# A minibinder for a Bacillaceae AraC-type DNA-binding protein

A helical tyrosine, lying near the open edge of a β-sheet, is the landmark of this site on an AraC-type DNA-binding protein from Bacillaceae. The binder is a miniprotein of 64 residues. All structures and outcomes here are model predictions, and experiments could show different effects on binding.

Target sequence: MIVLKTLIVVKEDNMVSSQESRITPELILLYEESFKIITHCIRKNKPNLVVFVTFDSAIPKDWDVRLLNSTNYIIFQNVNKYKLPQVILYLNSITSRLELPKLLKNKVISDSIRYILTNLNNSNLSIELVSSKFHLNPHRFSKKFREHSSIYFKDFLIRARMIYAKKLLLKDISITTVCFETGYEDLTHFSRMFKKKYGMTPSQYKKQKKQTRLQSKAENEF

Starting binder: MKKRVKVEKEKEDGLIRYRFELDGMKIEMVLKPNQREFFRKLLEFFGIDIVKDNPDEIEALKEE

This is the structural model for those sequences.
Amino acid sequence: MIVLKTLIVVKEDNMVSSQESRITPELILLYEESFKIITHCIRKNKPNLVVFVTFDSAIPKDWDVRLLNSTNYIIFQNVNKYKLPQVILYLNSITSRLELPKLLKNKVISDSIRYILTNLNNSNLSIELVSSKFHLNPHRFSKKFREHSSIYFKDFLIRARMIYAKKLLLKDISITTVCFETGYEDLTHFSRMFKKKYGMTPSQYKKQKKQTRLQSKAENEF
Amino acid sequence: MKKRVKVEKEKEDGLIRYRFELDGMKIEMVLKPNQREFFRKLLEFFGIDIVKDNPDEIEALKEE
């Protein structure tokens, strides 16, 4: 499992509170437009990855990313500010922990996502169950979830389960066990969903990755 | 739910630059060659299949 120390820089005009915040030990959030301040933060924290986020198509001209030649970066432009949680969810998920940073603006949605990610093995996990836990009726929760995540609850759940399934398949765990640990009750259905998402069956994936891992065992992976 | 997205790839000075659009967002990533798995994880999370217009796009996904 690879854990990336990541600095997220959100371009923000007129920010009085442009302070760095540590979301997790590995994830730092900075609202800032000054490249001088950004590079100071990079030198101080020495992140493995810097993620720049803009809410429009404009990248400040003084953001000379060529000066980051030893640091990897990603630029997300035209981010709808309500989609920032999805960017943060993605970045958090690549650490293979699937944890949601505390700084997502909608606490109800961020808490609900955390609940979903820690209960993936519950085959009864549903919009009704999750919405009731957070004191919303299912229709209000569904609308609110989609507004903040830009995907439907069911699609988010399927995606999270499939990502978790891929992780488990790389271990010496039977495909039947992976199926149940990811919240499916039917191996045929699990296999169909996995193949639809990844283009091969779980068995094919496990066999392929076992062979590939043996061939490239010495290589350091991102 | 797979989305097909065209990815532009450039190699420069030992780095790999990927450019694509996703849901109205323009994404540019600059990665070292040994970090292609990060790019692959990005695609998996968003459920993206890359539209093949250039063999280098397939090579980038396989070199991990």

That tyrosine is the target's Tyr90, and the binder's first helix covers it with Leu42 and Phe45. The binder's fourth strand pairs with the target strand running from Tyr73 to Gln77. Each mutant is built on and compared with the reference, the best design so far, beginning with the starting binder.

## 1. K26P

The binder's Lys26, in the pairing strand, rests against the target's Gln77 and shares a backbone hydrogen bond with it. Proline here is predicted to impair binding. The mutant has no reliable docked structure. Proline lacks an amide hydrogen and restricts the backbone, so it probably disrupts strand pairing.

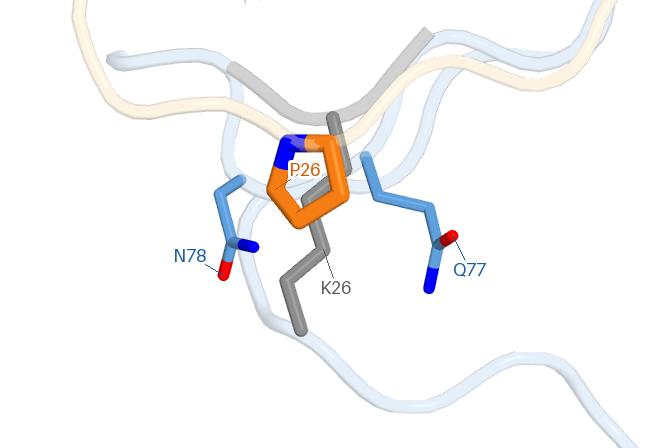
K26P is overlaid on the reference pose near the target's Gln77 and Asn78, with the old side chain gray, the new one orange and target residues blue. These views use one predicted model apiece and draw its polar contacts as dashes; the description keeps to bonds found in a majority of the models.

## 2. F38L

In the binder's helix, Phe38 fills a hydrophobic patch formed by the target's Leu4, Leu49, Ile74 and Ile94. The substitution is predicted to be tolerated. Leucine only grazes Leu4, and the binder shifts: Leu31 meets the target's Asn72 and Phe45 reaches Ile94, while Leu42 leaves Tyr90. The new contacts may offset the lost ones.

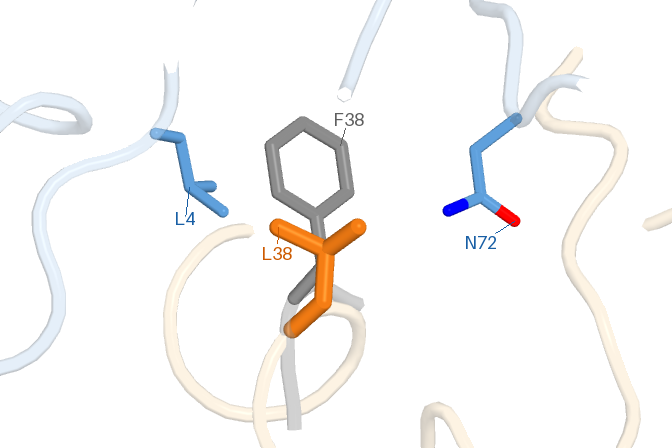
F38L is shown near the target's Leu4 and Asn72, with the old binder overlaid on the new pose.

## 3. M25R

Met25, early in the binder's pairing strand, lies against the target's Val79. Arginine is predicted to be damaging, and the model cannot place the mutant with confidence. A charged group is probably a poor partner for this nonpolar valine.

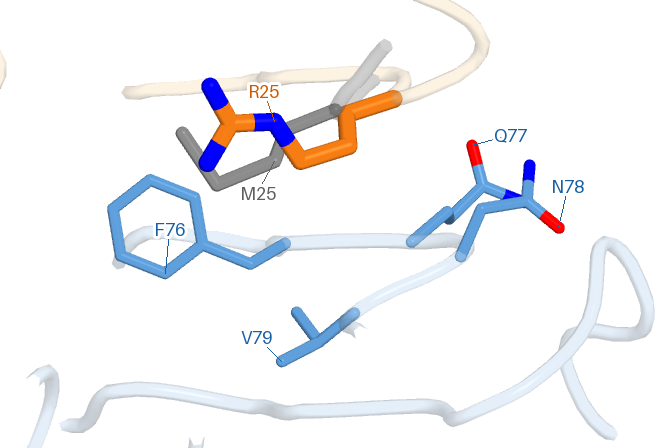
M25R is shown beside the target's Phe76, Gln77, Asn78 and Val79.

## 4. I27V

The binder's Ile27 projects from the same strand onto the target's Phe76. Predicted binding is essentially unchanged with valine. It still touches Phe76, and in a shifted pose the binder's Phe45 gains Ile94 as Leu42 loses Tyr90. Valine keeps the β-branched, hydrophobic character that suits a strand, which may be enough here.

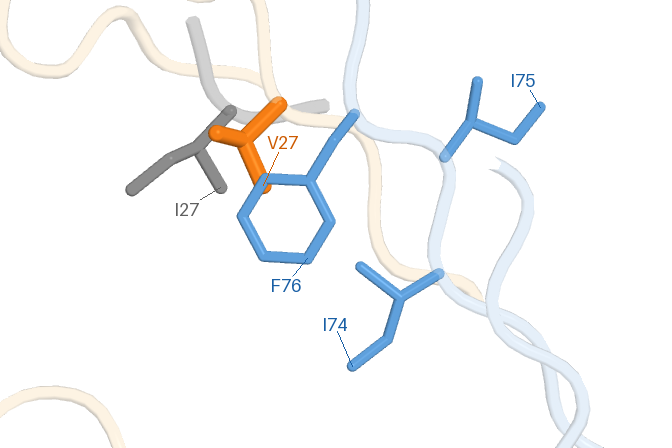
I27V is shown with the target's Ile74, Ile75 and Phe76.

## 5. E64G

Glu64, the binder's last residue, has no lasting contact with the target. Glycine is predicted to be tolerated. The pose moves, but the new residue makes no steady contact either, so this side chain seems dispensable.

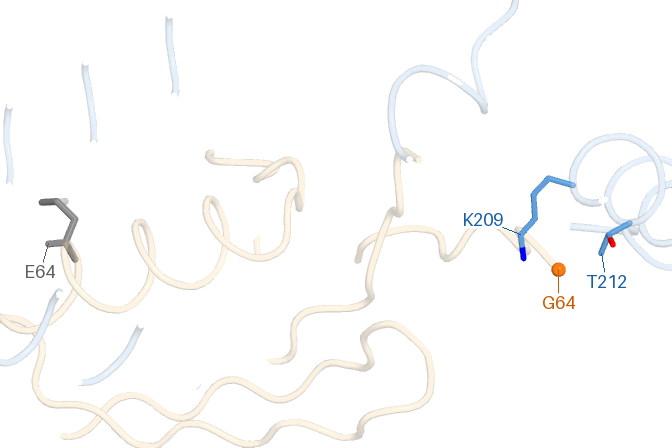
E64G is shown with the target's Lys209 and Thr212, the old binder overlaid on the new pose.

## 6. K2L

Lys2 sits in a loop at the binder's other end, also without a steady target contact. The substitution is predicted to be about neutral. That result is uncertain, because the mutant's placement is unreliable and leaves no contacts to interpret.

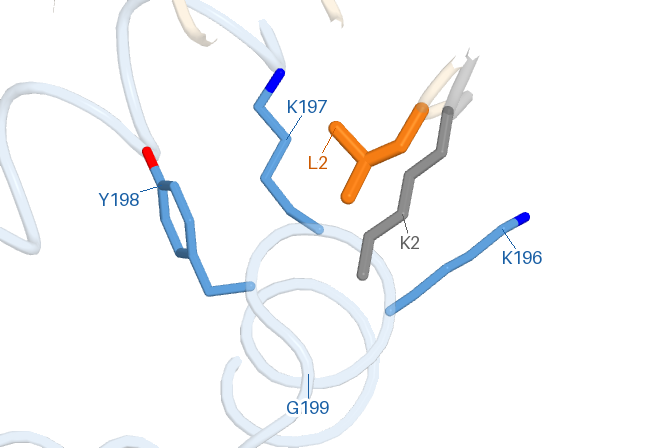
K2L is overlaid on the reference pose near the target's Lys196, Lys197, Tyr198 and Gly199.

## 7. I27V, E37Y and L42M

The binder's Ile27 touches the target's Phe76; in the helix, Leu42 touches Tyr90 and Glu37 has no regular partner. Together, the substitutions leave predicted binding about where it was. Val27 keeps Phe76, Tyr37 finds no partner, and Met42 trades Tyr90 for Ile94. As the pose shifts, the binder's Leu15, Glu28 and Leu31 settle against the target's Asn69, Ile75 and Asn72, respectively. The packing appears rearranged without a net gain.

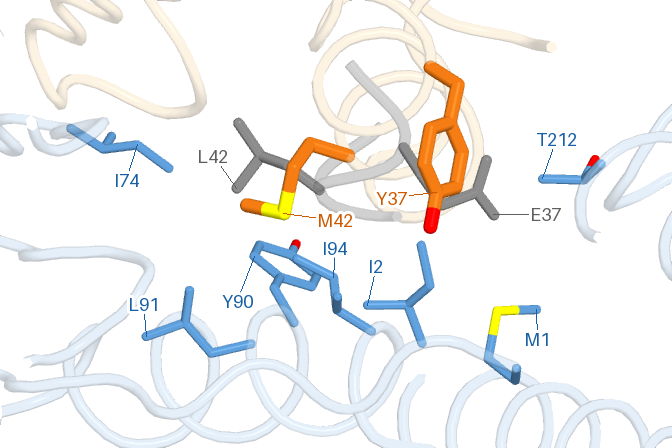
L42M and E37Y are shown among target residues including Ile2, Ile74, Tyr90 and Ile94.

## 8. I27P, E28K and E64D

In the binder's strand, Ile27 contacts the target's Phe76 and Glu28 pairs through its backbone with Ile75; the terminal Glu64 is free. The combination is predicted to be damaging, and no dependable pose emerges. A proline in the middle of the pairing strand is the likeliest cause, though the charge reversal beside it could contribute.

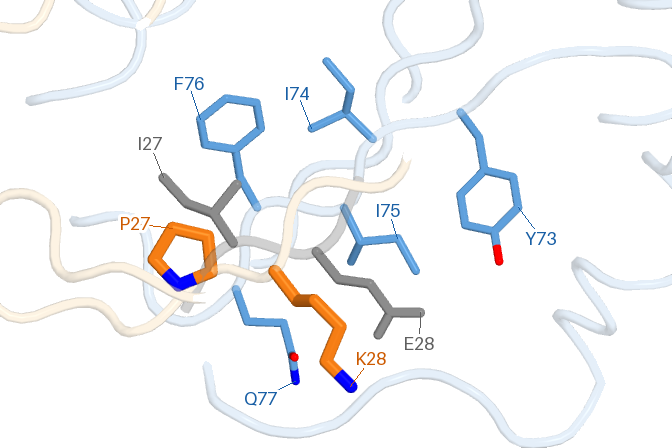
I27P and E28K are overlaid on the reference pose along the target strand from Tyr73 to Gln77.

## 9. L42F

The binder's Leu42 rests on the target's Tyr90. Phenylalanine is predicted to improve binding, and this mutant becomes the reference. The ring keeps Tyr90 and also reaches Phe76 and Ile94, apparently bridging the target's strand and helix in a way that neither leucine nor methionine does. In the adjusted pose, the binder's Leu31 meets Asn72, and Lys32 hydrogen-bonds to the backbone of the target's Ser70.

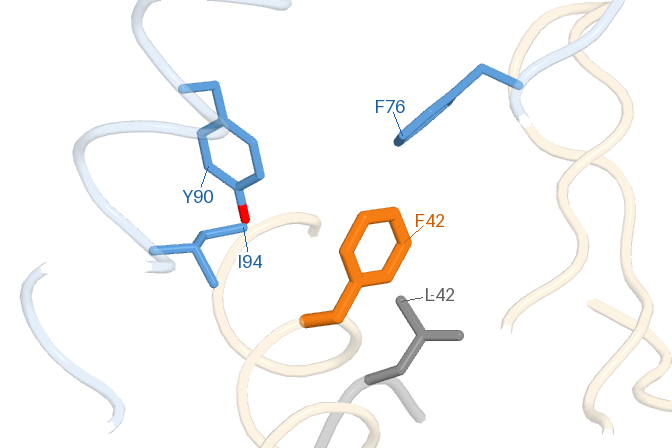
L42F is shown with the target's Phe76, Tyr90 and Ile94.

## 10. L31I, K32R and F45L

At the end of the binder's strand, Leu31 touches the target's Asn72, while the following Lys32 hydrogen-bonds to Ser70 and, through its backbone, to Asn72. The helical Phe45 covers the target's Tyr90 and Ile94. Conservative as they look, these substitutions are predicted to impair binding. The docking becomes uncertain. Losing the ring over Tyr90 or disturbing the strand's end could be responsible, but the effects cannot be separated.

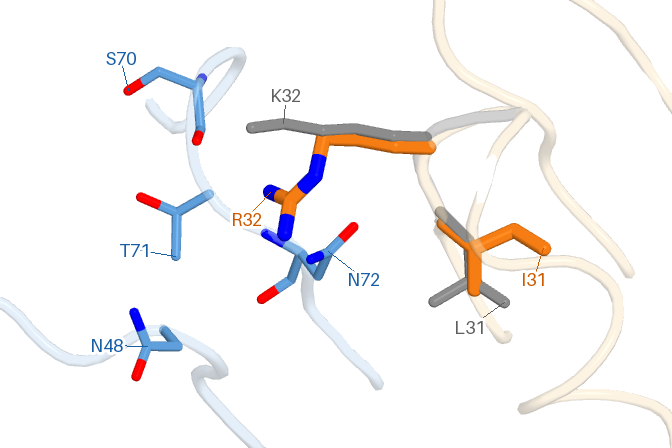
K32R and L31I are overlaid on the reference pose near the target's Asn48, Ser70, Thr71 and Asn72.

## 11. I27V

The binder's Ile27 still contacts the target's Phe76, which Phe42 now touches too. In this background valine is predicted to be damaging, and the mutant lacks a trustworthy pose. The contacts do not explain the difference from mutant 4; the effect seems to depend on the surrounding sequence.

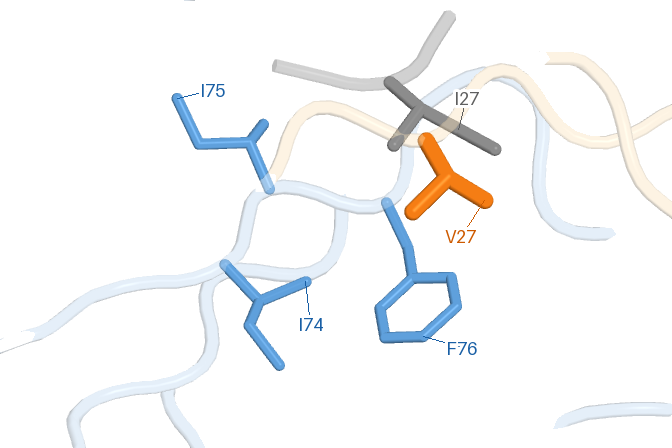
I27V is shown beside the target's Ile74, Ile75 and Phe76.

## 12. E12D, V30K and F38W

Glu12, on the binder's second strand, makes no steady contact. Val30 pairs with and leans on the target's Tyr73, and Phe38 now sits against Leu49, Ile74, Ile94 and Leu98. The set is predicted to impair binding, with no convincing placement on the target. Tryptophan may crowd the patch, or lysine may support the strand less well than valine; neither is tested alone.

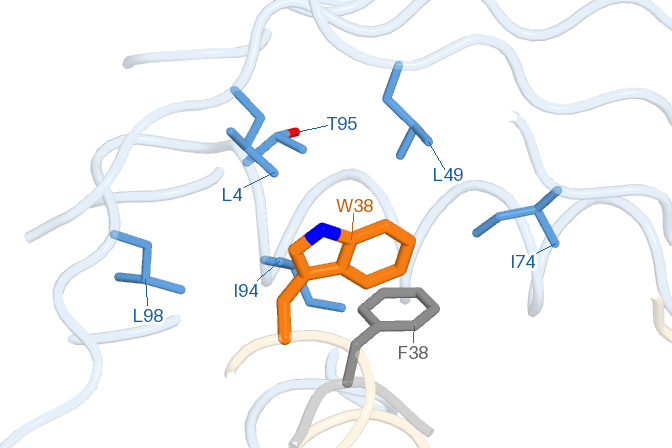
F38W is shown with the target's Leu4, Leu49, Ile74, Ile94, Thr95 and Leu98.

## 13. K2L, F38M and R40G

The binder's Phe38 occupies the patch around the target's Leu49 and Ile94, whereas Lys2 and the helical Arg40 have no stable target partners. This combination is predicted to be advantageous, and all its substitutions pass into the new reference. The pose shifts, with Met38 touching Leu49 and Ile94 and its backbone hydrogen-bonding to the target's Tyr90. A slimmer side chain may let the helix seat differently. Leu2 and Gly40 make no steady contacts, but indirect effects are possible, so methionine cannot take sole credit.

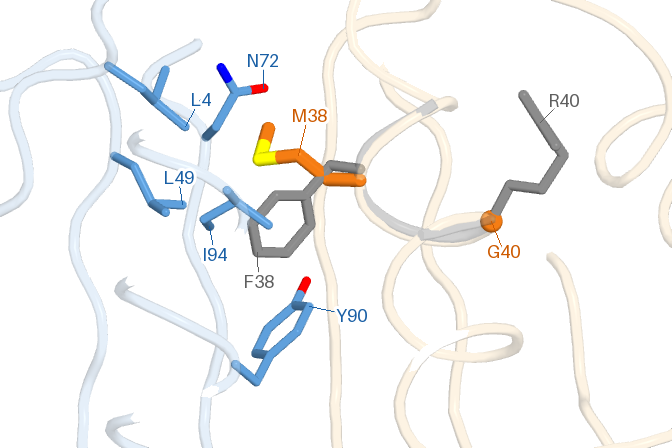
F38M and R40G are shown near the target's Leu4, Leu49, Tyr90 and Ile94, with the old binder overlaid on the new pose.

## 14. M38I

The binder's Met38 lies on the target's Leu49 and Ile94, with its backbone bonded to Tyr90. Isoleucine is predicted to improve binding by a wide margin, making this mutant the reference. After another shift, Ile38 keeps Leu49 and the hydrogen bond, and exchanges Ile94 for Leu4. Its compact, less flexible side chain may fit the patch more closely. Leucine brought no gain in an earlier background, so shape and context probably matter more than size alone.

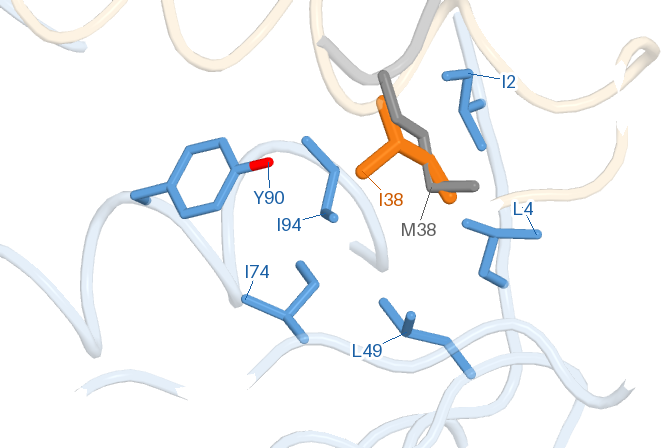
M38I is shown among the target's Ile2, Leu4, Leu49, Ile74, Tyr90 and Ile94, with the old binder overlaid on the new pose.

## 15. I27V

With Ile38 in place, the binder's Ile27 continues to rest on the target's Phe76. Here valine is predicted to be tolerated, and the reference keeps isoleucine. Val27 holds the contact and the binder's Met25 also reaches Phe76, perhaps making up for the missing methyl group.

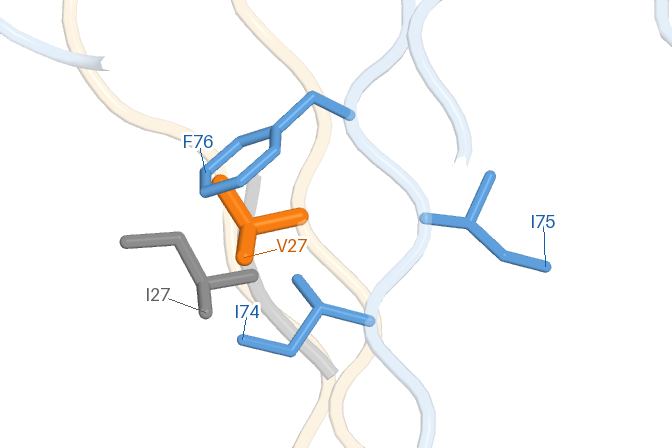
I27V is shown against the target's Ile74, Ile75 and Phe76.

## 16. E37S

Glu37, in the binder's helix, now leans on the target's Ile2. Serine makes little difference to predicted binding. It loses that contact, while the backbone of the binder's Gly24 gains a hydrogen bond to the target's Asn78. The Ile2 contact is probably peripheral, or its loss is offset.

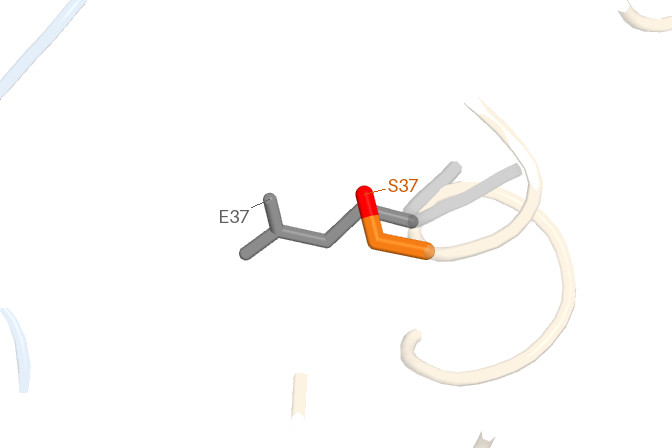
E37S is shown with the old binder overlaid on the new pose and no target residue near enough to draw.

## 17. E44D

The binder's helical Glu44 forms a salt bridge with the target's Lys209 and a backbone hydrogen bond with Lys166. Aspartate is predicted to be tolerated. The shorter side chain merely brushes Lys166, Tyr205 and Lys209, and both polar interactions disappear. They likely add little, as is common for charged contacts exposed to water.

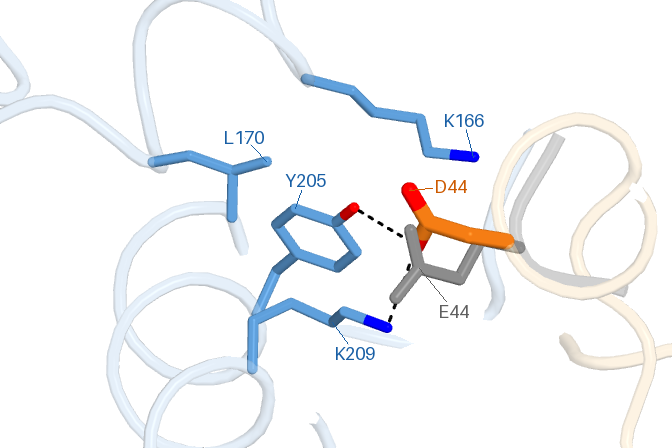
E44D is shown with the target's Lys166, Leu170, Tyr205 and Lys209.

## The resulting design

The best design is mutant 14, which differs from the start by K2L, F38I, R40G and L42F. It is predicted to bind far better than the starting binder, and its interface is modelled with confidence.

Final binder: MLKRVKVEKEKEDGLIRYRFELDGMKIEMVLKPNQREIFGKFLEFFGIDIVKDNPDEIEALKEE

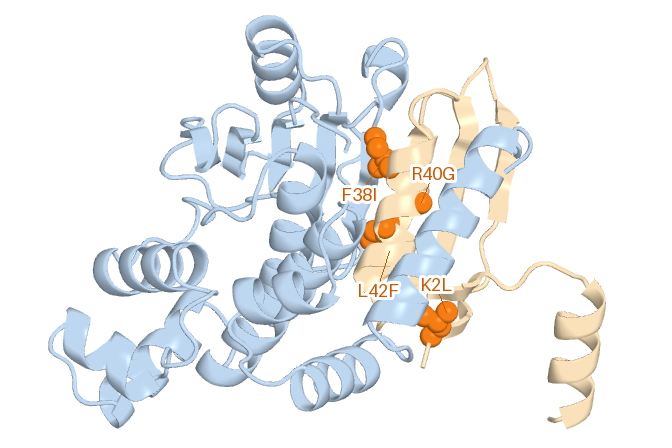
The final complex is shown with the target pale blue, the binder pale orange and the side chains that differ from the start as orange spheres.

## What the target wants

The predictions favor an unbroken strand whose residues 26, 28 and 30 pair with the target's Gln77, Ile75 and Tyr73. Between and beside them, nonpolar side chains face the target: Met25 on Val79, Ile27 on Phe76 and Met29 on Ile74. Isoleucine is the safer choice at 27, since valine is tolerated only in some backgrounds. The binder's Leu31 and Lys32 finish the strand against the target's Asn72 and Ser70.

On the binder's helix, the predictions favor isoleucine at 38, against the target's Leu4 and Leu49, and phenylalanine at 42, spanning Phe76 and Tyr90. The binder's Phe45 and Phe46 complete the aromatic cover over Tyr90, though neither is tested alone. Side chains at binder positions 37, 44 and 64 appear more open to change.

The predictions argue against proline in the pairing strand and arginine at binder position 25. Tryptophan at 38, lysine at 30 and leucine at 45 also call for caution, although each appears only alongside other substitutions.